Scientist: The target is a DUF4258 domain-containing protein from Cyanophyceae, with this sequence: MQEVSYNPVHCIRQTEEPEILVNFILSHHAEEKIIQRQISLKILQDILNNPEQILEEDGLKVYQGTFVAINNKTYLLRIYINDLVEPQKIVTLYVTSKLRKYRQLSNES

The starting minibinder is: NNGEKRIERFMILRWRNEKTGKKLYFVIIIERIGNKRSATLYLLDENDNTILKEIEKIDIGPGDDEEEIIQKLIDKAREIAKKELGLQ

In silico complex, binder last:
Amino acid sequence: MQEVSYNPVHCIRQTEEPEILVNFILSHHAEEKIIQRQISLKILQDILNNPEQILEEDGLKVYQGTFVAINNKTYLLRIYINDLVEPQKIVTLYVTSKLRKYRQLSNES
Amino acid sequence: NNGEKRIERFMILRWRNEKTGKKLYFVIIIERIGNKRSATLYLLDENDNTILKEIEKIDIGPGDDEEEIIQKLIDKAREIAKKELGLQ
């Protein structure tokens, strides 16, 4: 059985081995969306490595997080991931300003 | 299309010296331009993940083992990180 996680927290911290923070392949559709929406590597890395929430929809994981765009507005990036393949695959993504619609209710206690 | 660059995979790596707190970040990007694929190792800025410079690029031919090529780039990044961070 192959590991599907790329979090090497069990490695010795001062070793020669790196921490793998992000390891994803992109579908053709996801590549087009990244270009179309001008999503930077920084935004992708920040959210994939430290998502604000990870949800499940239709058998896919959804990594999501907010970022501040050039227009100084806050948007939510939602990244759909197939974690049943190795390396995990980014299937699609989109950006929305409707932050409340997509956040989990657990934050409301 | 034939001249358009397509990013197929990316992998972000970090080396960290726990005693000093110093870190180095790299990204390996696999991309296709037409029928040609390549893997490129870049050094990233610690704070904003911008690409600071290209370290090494390896062409991926038909029949090449992509994971072996990625490992070669990881080995290169390791050499740099050991030197820059003073790792054991």

Colleague: All structures and binding outcomes here are computed predictions, not measurements.

Scientist: Tell me whether changing the binder with Arg9Trp, Asn47Asp and Asp48Thr raises predicted binding.

Colleague: It doesn't; it lowers it sharply. In the starting design, our incumbent, Arg9 on the first strand hydrogen-bonds to target Asn23 and lies against target Ile25 and Pro87. In a binder loop, Asp48 meets target Lys42, while Asn47 has no regular partner. The mutant can't be placed reliably on the target, and no single change can be blamed.

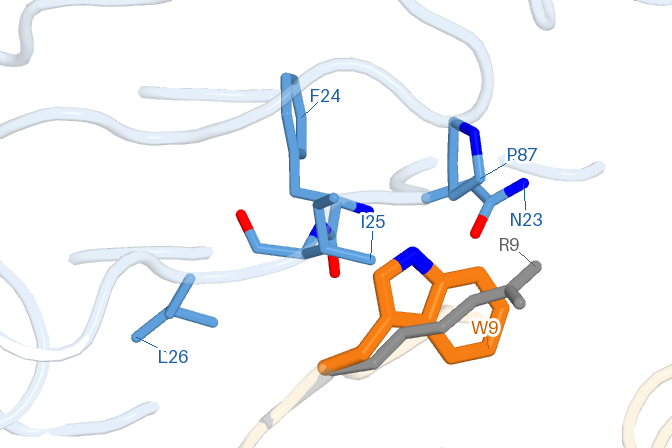
Arg9Trp overlaid on the incumbent's pose near target Asn23, Ile25 and Pro87, with the old side chain gray, the new one orange and target residues blue. The close-ups each come from a single predicted structure, whose polar contacts are dashed; the text follows the consensus of the predictions, so the two can differ.

Scientist: Assess whether Lys5Leu with Asn17Gln damages binding.

Colleague: It does; predicted binding suffers badly, and no dependable complex emerges. Binder Lys5, in a loop, only grazes target Ile35, and binder Asn17 has no lasting contact, so the contacts don't explain the loss.

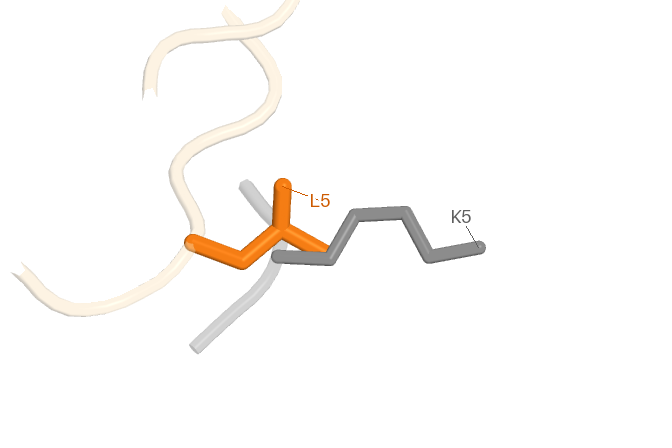
Lys5Leu, with no target residue near enough to show.

Scientist: Does Met11Trp with Ile12Phe improve binding?

Colleague: No, it makes modelled binding far worse. Binder Met11 rests on target Asn23, while binder Ile12 pairs its backbone with target Leu21 and Val22 and nestles against them and Gln45. Aromatic rings may be too bulky where the strands join, though the mutant's position is too uncertain to tell.

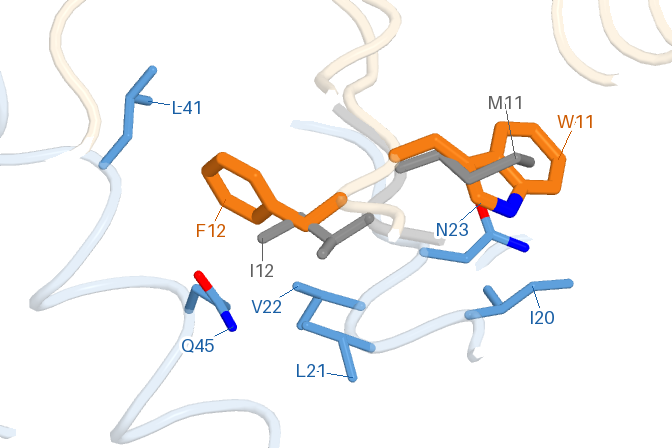
Met11Trp and Ile12Phe beside target Leu21, Val22, Asn23 and Gln45.

Scientist: Say whether Glu8Phe, Arg9Gln and Trp15Tyr raise predicted binding.

Colleague: They don't; it drops steeply, leaving no clear binding mode. Besides replacing Arg9, this mutant alters Glu8, whose backbone pairs with target Leu26, and Trp15, which hydrogen-bonds to the backbone of target Glu16 and covers that loop through Pro18. Any of these could matter.

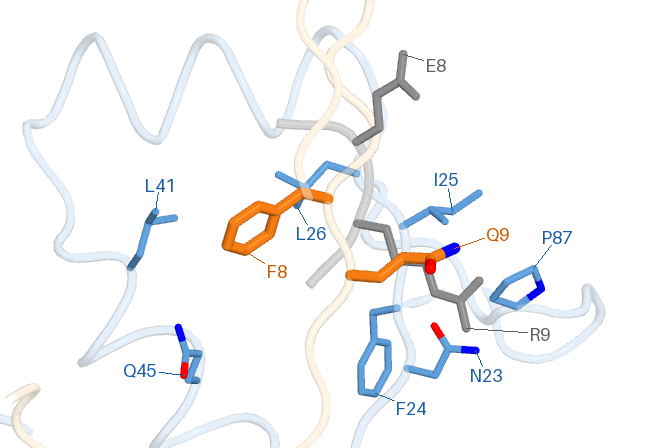
Arg9Gln and Glu8Phe with target Asn23, Ile25, Leu26 and Pro87.

Scientist: Do Arg6Tyr, Arg9Ile and Glu18Trp damage binding?

Colleague: They do; computed binding suffers heavily. Binder Arg6 leans on target His28, and binder Glu18 has no consistent partner. Isoleucine can't make Arg9's side-chain hydrogen bond to target Asn23, which may contribute, but there is no trustworthy mutant complex to inspect.

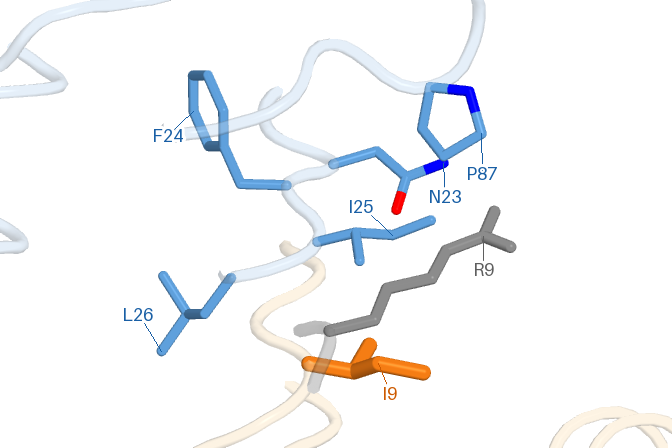
Arg9Ile near target Asn23, Ile25 and Pro87.

Scientist: Does Asn47Phe with Arg78Leu improve binding?

Colleague: No, the prediction is roughly neutral, so the incumbent stays. Arg78, on the binder's helix, forms a salt bridge with target Glu17 and a hydrogen bond to the backbone of target Glu16. Leucine loses both but still touches Glu16. Binder Phe47 finds no stable contact, and binder Met11 gains one with target Ile20. Those polar bonds seem dispensable in this combination.

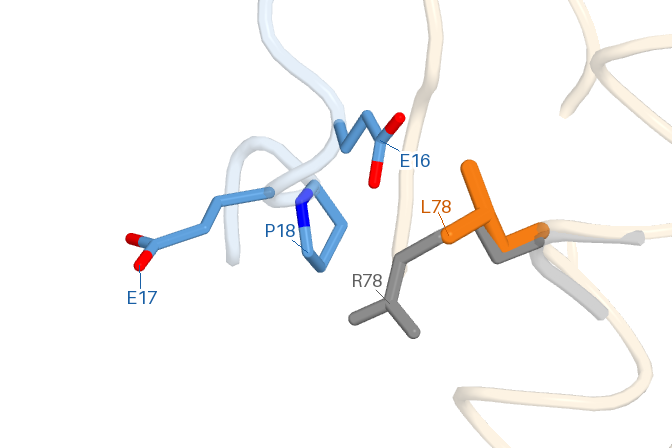
Arg78Leu beside target Glu16, Glu17 and Pro18.

Scientist: Tell me whether Arg9Ala, Ile12Thr and Arg37Val raise predicted binding.

Colleague: They don't; they lower it greatly, and the mutant has no settled placement. Alanine removes Arg9's long reach, and threonine puts a hydroxyl where Ile12 meets target Leu21, Val22 and Gln45. Arg37, on the binder's third strand, has no regular target contact. This mutant can't separate their effects.

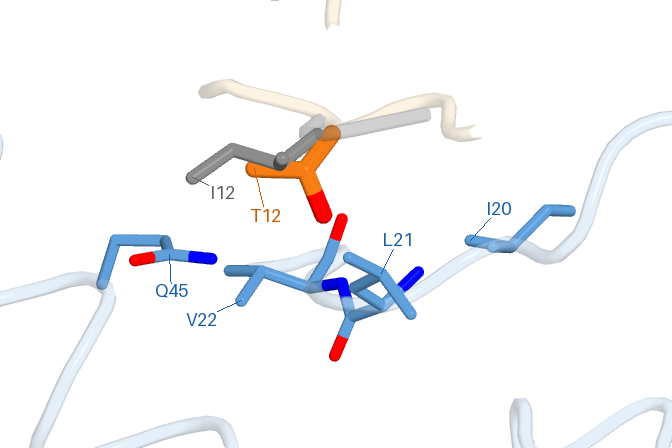
Ile12Thr overlaid on the incumbent's pose, near target Leu21, Val22 and Gln45.

Scientist: Assess whether Arg9Lys, Trp15Leu and Lys82Gly damage binding.

Colleague: They do; expected binding is far weaker, with no reliable geometry. Position 9 keeps its charge, but the binder loses Trp15's broad ring and Lys82's salt bridge with target Glu16. That plausibly loosens its hold on the target's acidic loop, and glycine may also destabilize the binder's helix.

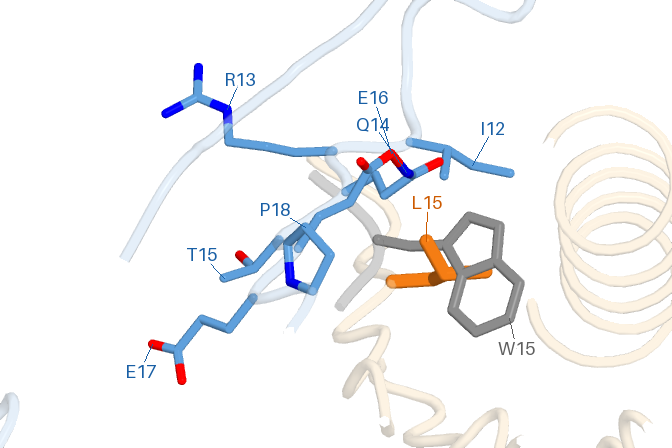
Trp15Leu by target Thr15, Glu16, Glu17 and Pro18.

Scientist: Do Arg9Trp, Arg14Tyr and Tyr25Trp improve binding?

Colleague: No, they make predicted binding much worse. Binder Arg14 has both backbone pairing and a salt bridge with target Glu19, and it joins binder Tyr25 against target Leu21. Tyrosine can't supply that charge, and the tryptophans might crowd the interface, though the new contacts are unresolved.

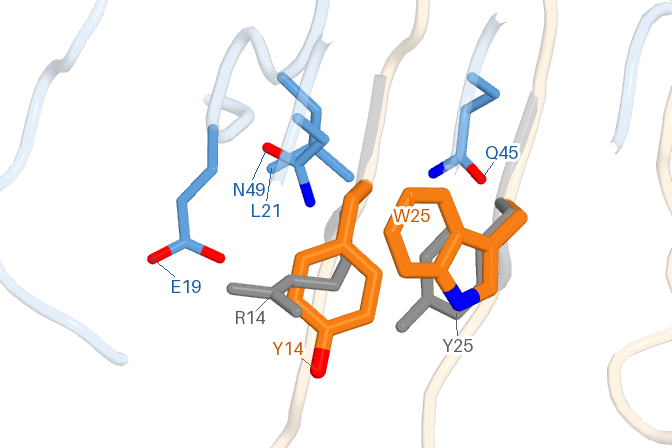
Arg14Tyr and Tyr25Trp overlaid on the incumbent's pose, near target Glu19 and Leu21.

Scientist: Say whether Arg14Leu alone raises modelled binding.

Colleague: It doesn't; it lowers it drastically, and no convincing complex forms. Leucine could in principle keep the backbone pairing and touch target Leu21, so the missing salt bridge to target Glu19 is the likely cause. That also fits the tyrosine mutant.

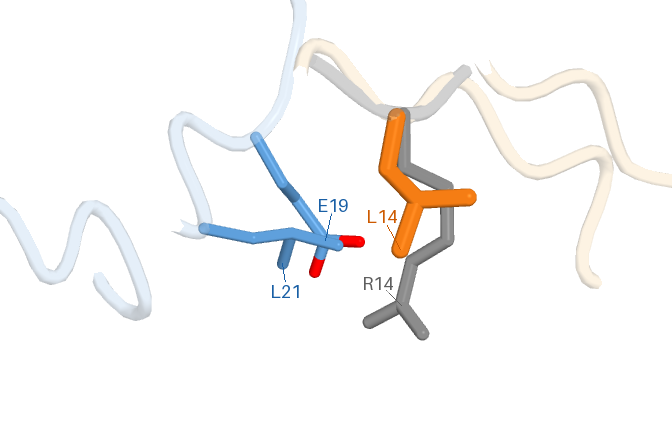
Arg14Leu overlaid on the incumbent's pose, beside target Glu19 and Leu21.

Scientist: Does Leu13Arg with Lys82Arg damage binding?

Colleague: It does; predicted binding suffers severely. Binder Leu13 sits against target Pro18 and Ile20, a nonpolar patch ill suited to a charge. Since Lys82Arg preserves the positive charge near target Glu16, I suspect position 13, but the change isn't isolated and the mutant's placement is uncertain.

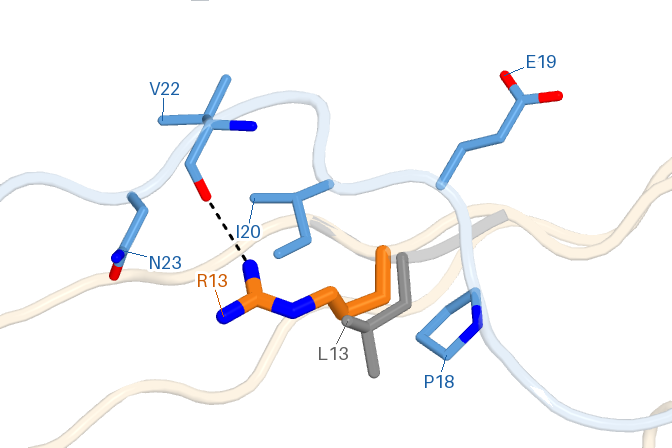
Leu13Arg near target Pro18, Glu19 and Ile20.

Scientist: Does Lys5Trp with Arg9Phe improve binding?

Colleague: No, computed binding is far worse, without a credible docked arrangement. Phenylalanine can't reproduce Arg9's hydrogen bond to target Asn23. Still, the earlier mutant replacing binder Lys5 also fares badly, so either change could be responsible.

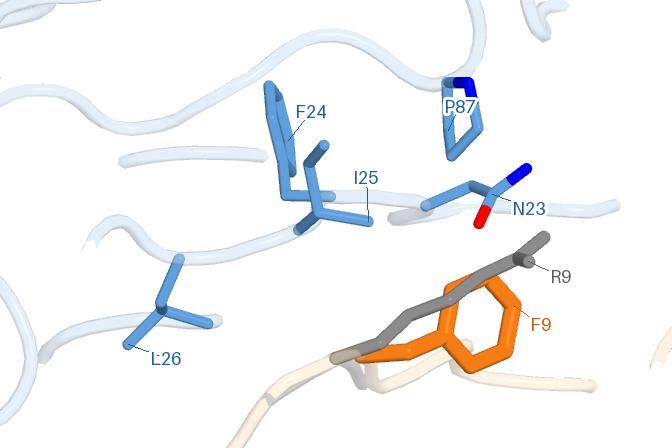
Arg9Phe overlaid on the incumbent's pose, near target Asn23, Ile25 and Pro87.

Scientist: Tell me whether Ile12Thr alone raises predicted binding.

Colleague: It does, and this mutant becomes the incumbent. Threonine keeps the backbone bonds to target Leu21 and Val22 and still touches Leu21 and Gln45, although the packing against Val22 goes. Its branched shape suits a strand, and its hydroxyl may suit the polar Gln45, but no new contact explains the gain. The earlier loss with Ile12Thr now points toward Arg9Ala, Arg37Val or the combination.

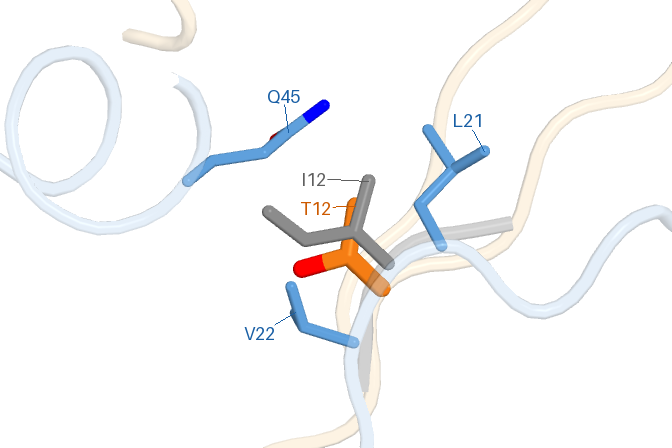
Ile12Thr with target Leu21, Val22 and Gln45.

Scientist: Assess whether adding Arg6Tyr and Arg16Lys damages binding.

Colleague: It doesn't; modelled binding is stable, and neither change is kept. Binder Arg6 touches target His28 and Glu31, whereas tyrosine lies along target Glu31, Glu32 and Ile35. Binder position 16 loses its salt bridge to target Glu19. Meanwhile, target Glu31 gains a salt bridge with binder Arg32 but sits near the like charge of binder Glu8. The gains and losses may cancel.

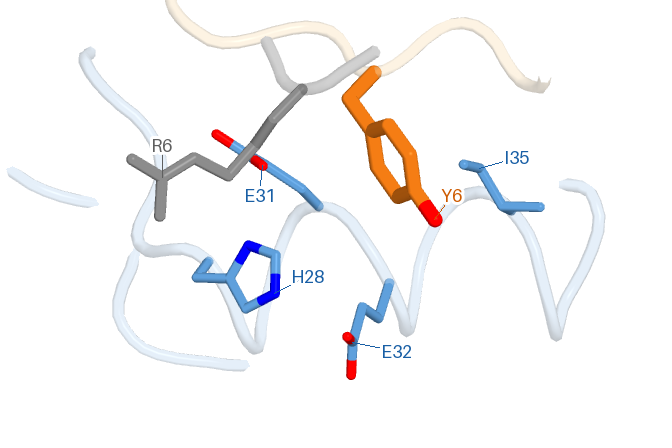
Arg6Tyr among target His28, Glu31, Glu32 and Ile35.

Scientist: Does Glu8Phe with Glu18Asn improve binding?

Colleague: No, it makes predicted binding worse. Binder position 8 keeps its backbone bond to target Leu26, but the ring adds no packing. In the binder's loop, position 18 loses touch with target Thr15. A new contact between binder Phe10 and target Leu44 apparently doesn't compensate.

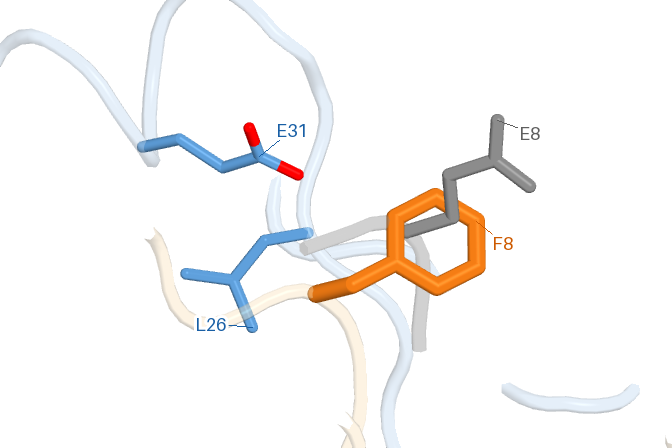
Glu8Phe beside target Leu26 and Glu31.

Scientist: Say whether Glu8Phe with Gln88His raises computed binding.

Colleague: It doesn't; it lowers it greatly, and the binder shifts. Its Phe8 now presses against target Ile25 and Leu26 without the backbone bond, and its Phe10 leaves target Leu26 and Ile90. The binder's last residue also loses a faint contact with target Glu16. Disturbed strand pairing may explain the drop, though the previous mutant shows that Phe8 needn't break that bond.

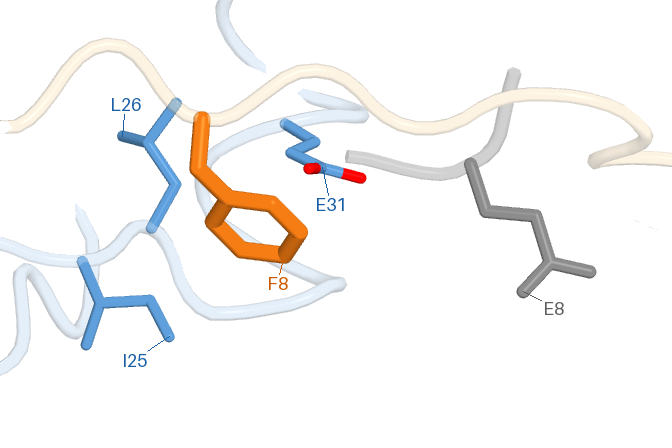
Glu8Phe near target Ile25, Leu26 and Glu31, with the incumbent overlaid on the mutant's pose.

Scientist: Do Ile29Phe and Ile58Leu damage binding?

Colleague: They don't; predicted binding improves, and both join Thr12 in the incumbent. They lie on the binder's second and fourth strands, with no persistent target contact before or after, so they may act by adjusting the fold. Binder Thr12 gains a hydrogen bond to the backbone of target Val22 and trades packing against target Leu21 for Val22 and Leu41. Binder Phe10 loses contact with target Leu26.

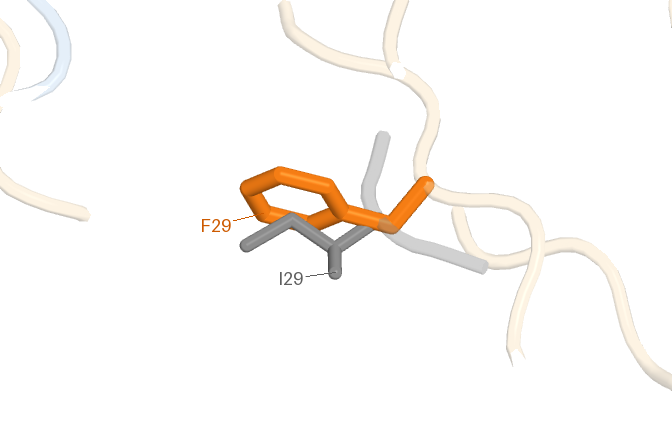
Ile29Phe, with no target residue near enough to show.

Scientist: Do Arg6His, Thr12Ile and Asn49Leu improve binding?

Colleague: Yes, modelled binding rises, and all three carry forward. Binder His6 keeps the hydrogen bond and packing with target His28, and replaces a salt bridge to target Glu31 with a hydrogen bond. Binder Ile12 gives up threonine's side-chain hydrogen bonds but adds packing against target Leu21. In the binder's loop, Leu49 stays on target Lys42, leaves Leu41, and rests against Gln45 instead of hydrogen-bonding to it. Nonpolar packing may offset the lost polar bonds, but this doesn't show that isoleucine itself beats threonine.

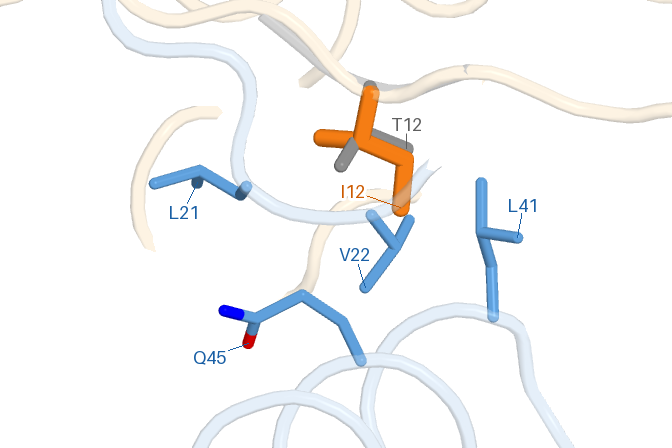
Thr12Ile among target Leu21, Val22, Leu41 and Gln45.

Scientist: Tell me whether Glu8Tyr with Arg9Pro raises predicted binding.

Colleague: It doesn't; it lowers it. Binder Tyr8 keeps the backbone bond and adds packing against target Leu26 and Glu31, and binder Ile7 and Phe10 gain contacts too. But Pro9 loses target Asn23 and Pro87 and only brushes Phe24 and Ile25, while binder His6 lets go of target His28 and Glu31. Proline's constrained backbone may distort this end of the strand.

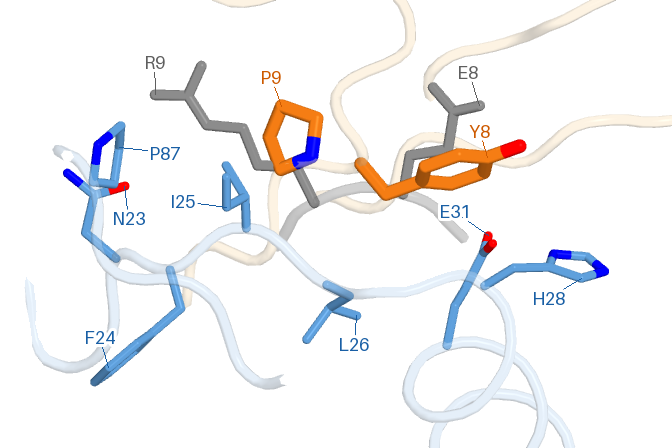
Glu8Tyr and Arg9Pro with target Asn23, Ile25, Leu26, His28 and Glu31.

Scientist: Which design comes out best overall?

Colleague: The incumbent carrying Arg6His, Ile29Phe, Asn49Leu and Ile58Leu, with position 12 back to isoleucine. Its predicted binding is far better than the start's, and its interface is modelled with confidence. Its sequence is: NNGEKHIERFMILRWRNEKTGKKLYFVIFIERIGNKRSATLYLLDENDLTILKEIEKLDIGPGDDEEEIIQKLIDKAREIAKKELGLQ

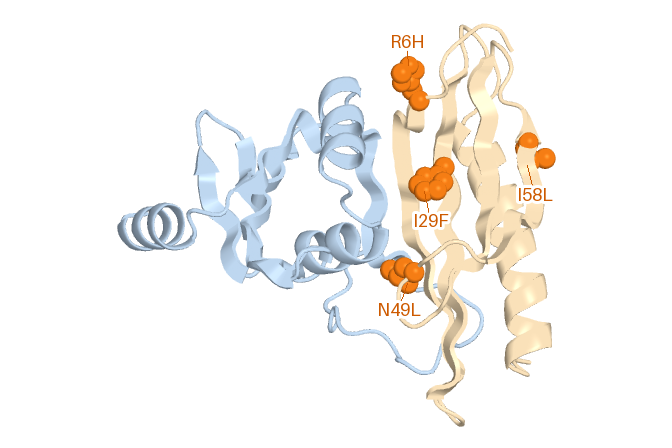
The final complex, with the target pale blue, the binder pale orange and side chains that differ from the start as orange spheres.

Scientist: So what does this target want from a binder?

Colleague: The predictions favor a strand whose positions 8, 10, 12 and 14 pair with the target's backbone from Leu26 to Glu19. Along it, they favor nonpolar side chains at 10, facing target Val22, Leu41 and Ile90, and at 13, facing target Pro18 and Ile20, with compact, branched isoleucine or threonine at 12. Arg14 opposite target Glu19 has the clearest support. Arg9 also looks worth keeping, although every replacement comes with other changes.

Around that strand, the best design has Trp15 and Lys82 against the target's acidic loop, His6 hydrogen-bonding to target His28 and Glu31, and Leu49 on target Lys42 and Gln45. Binder Phe29 and Leu58 appear, as a pair, to help indirectly, while positions 6 and 78 tolerate some variety. The predictions argue against removing the binder's charge at 14 and, less certainly because the changes come in groups, against aromatics at 8, proline at 9, bulky rings at 11 and 12, a charge at 13 or a smaller side chain at 15.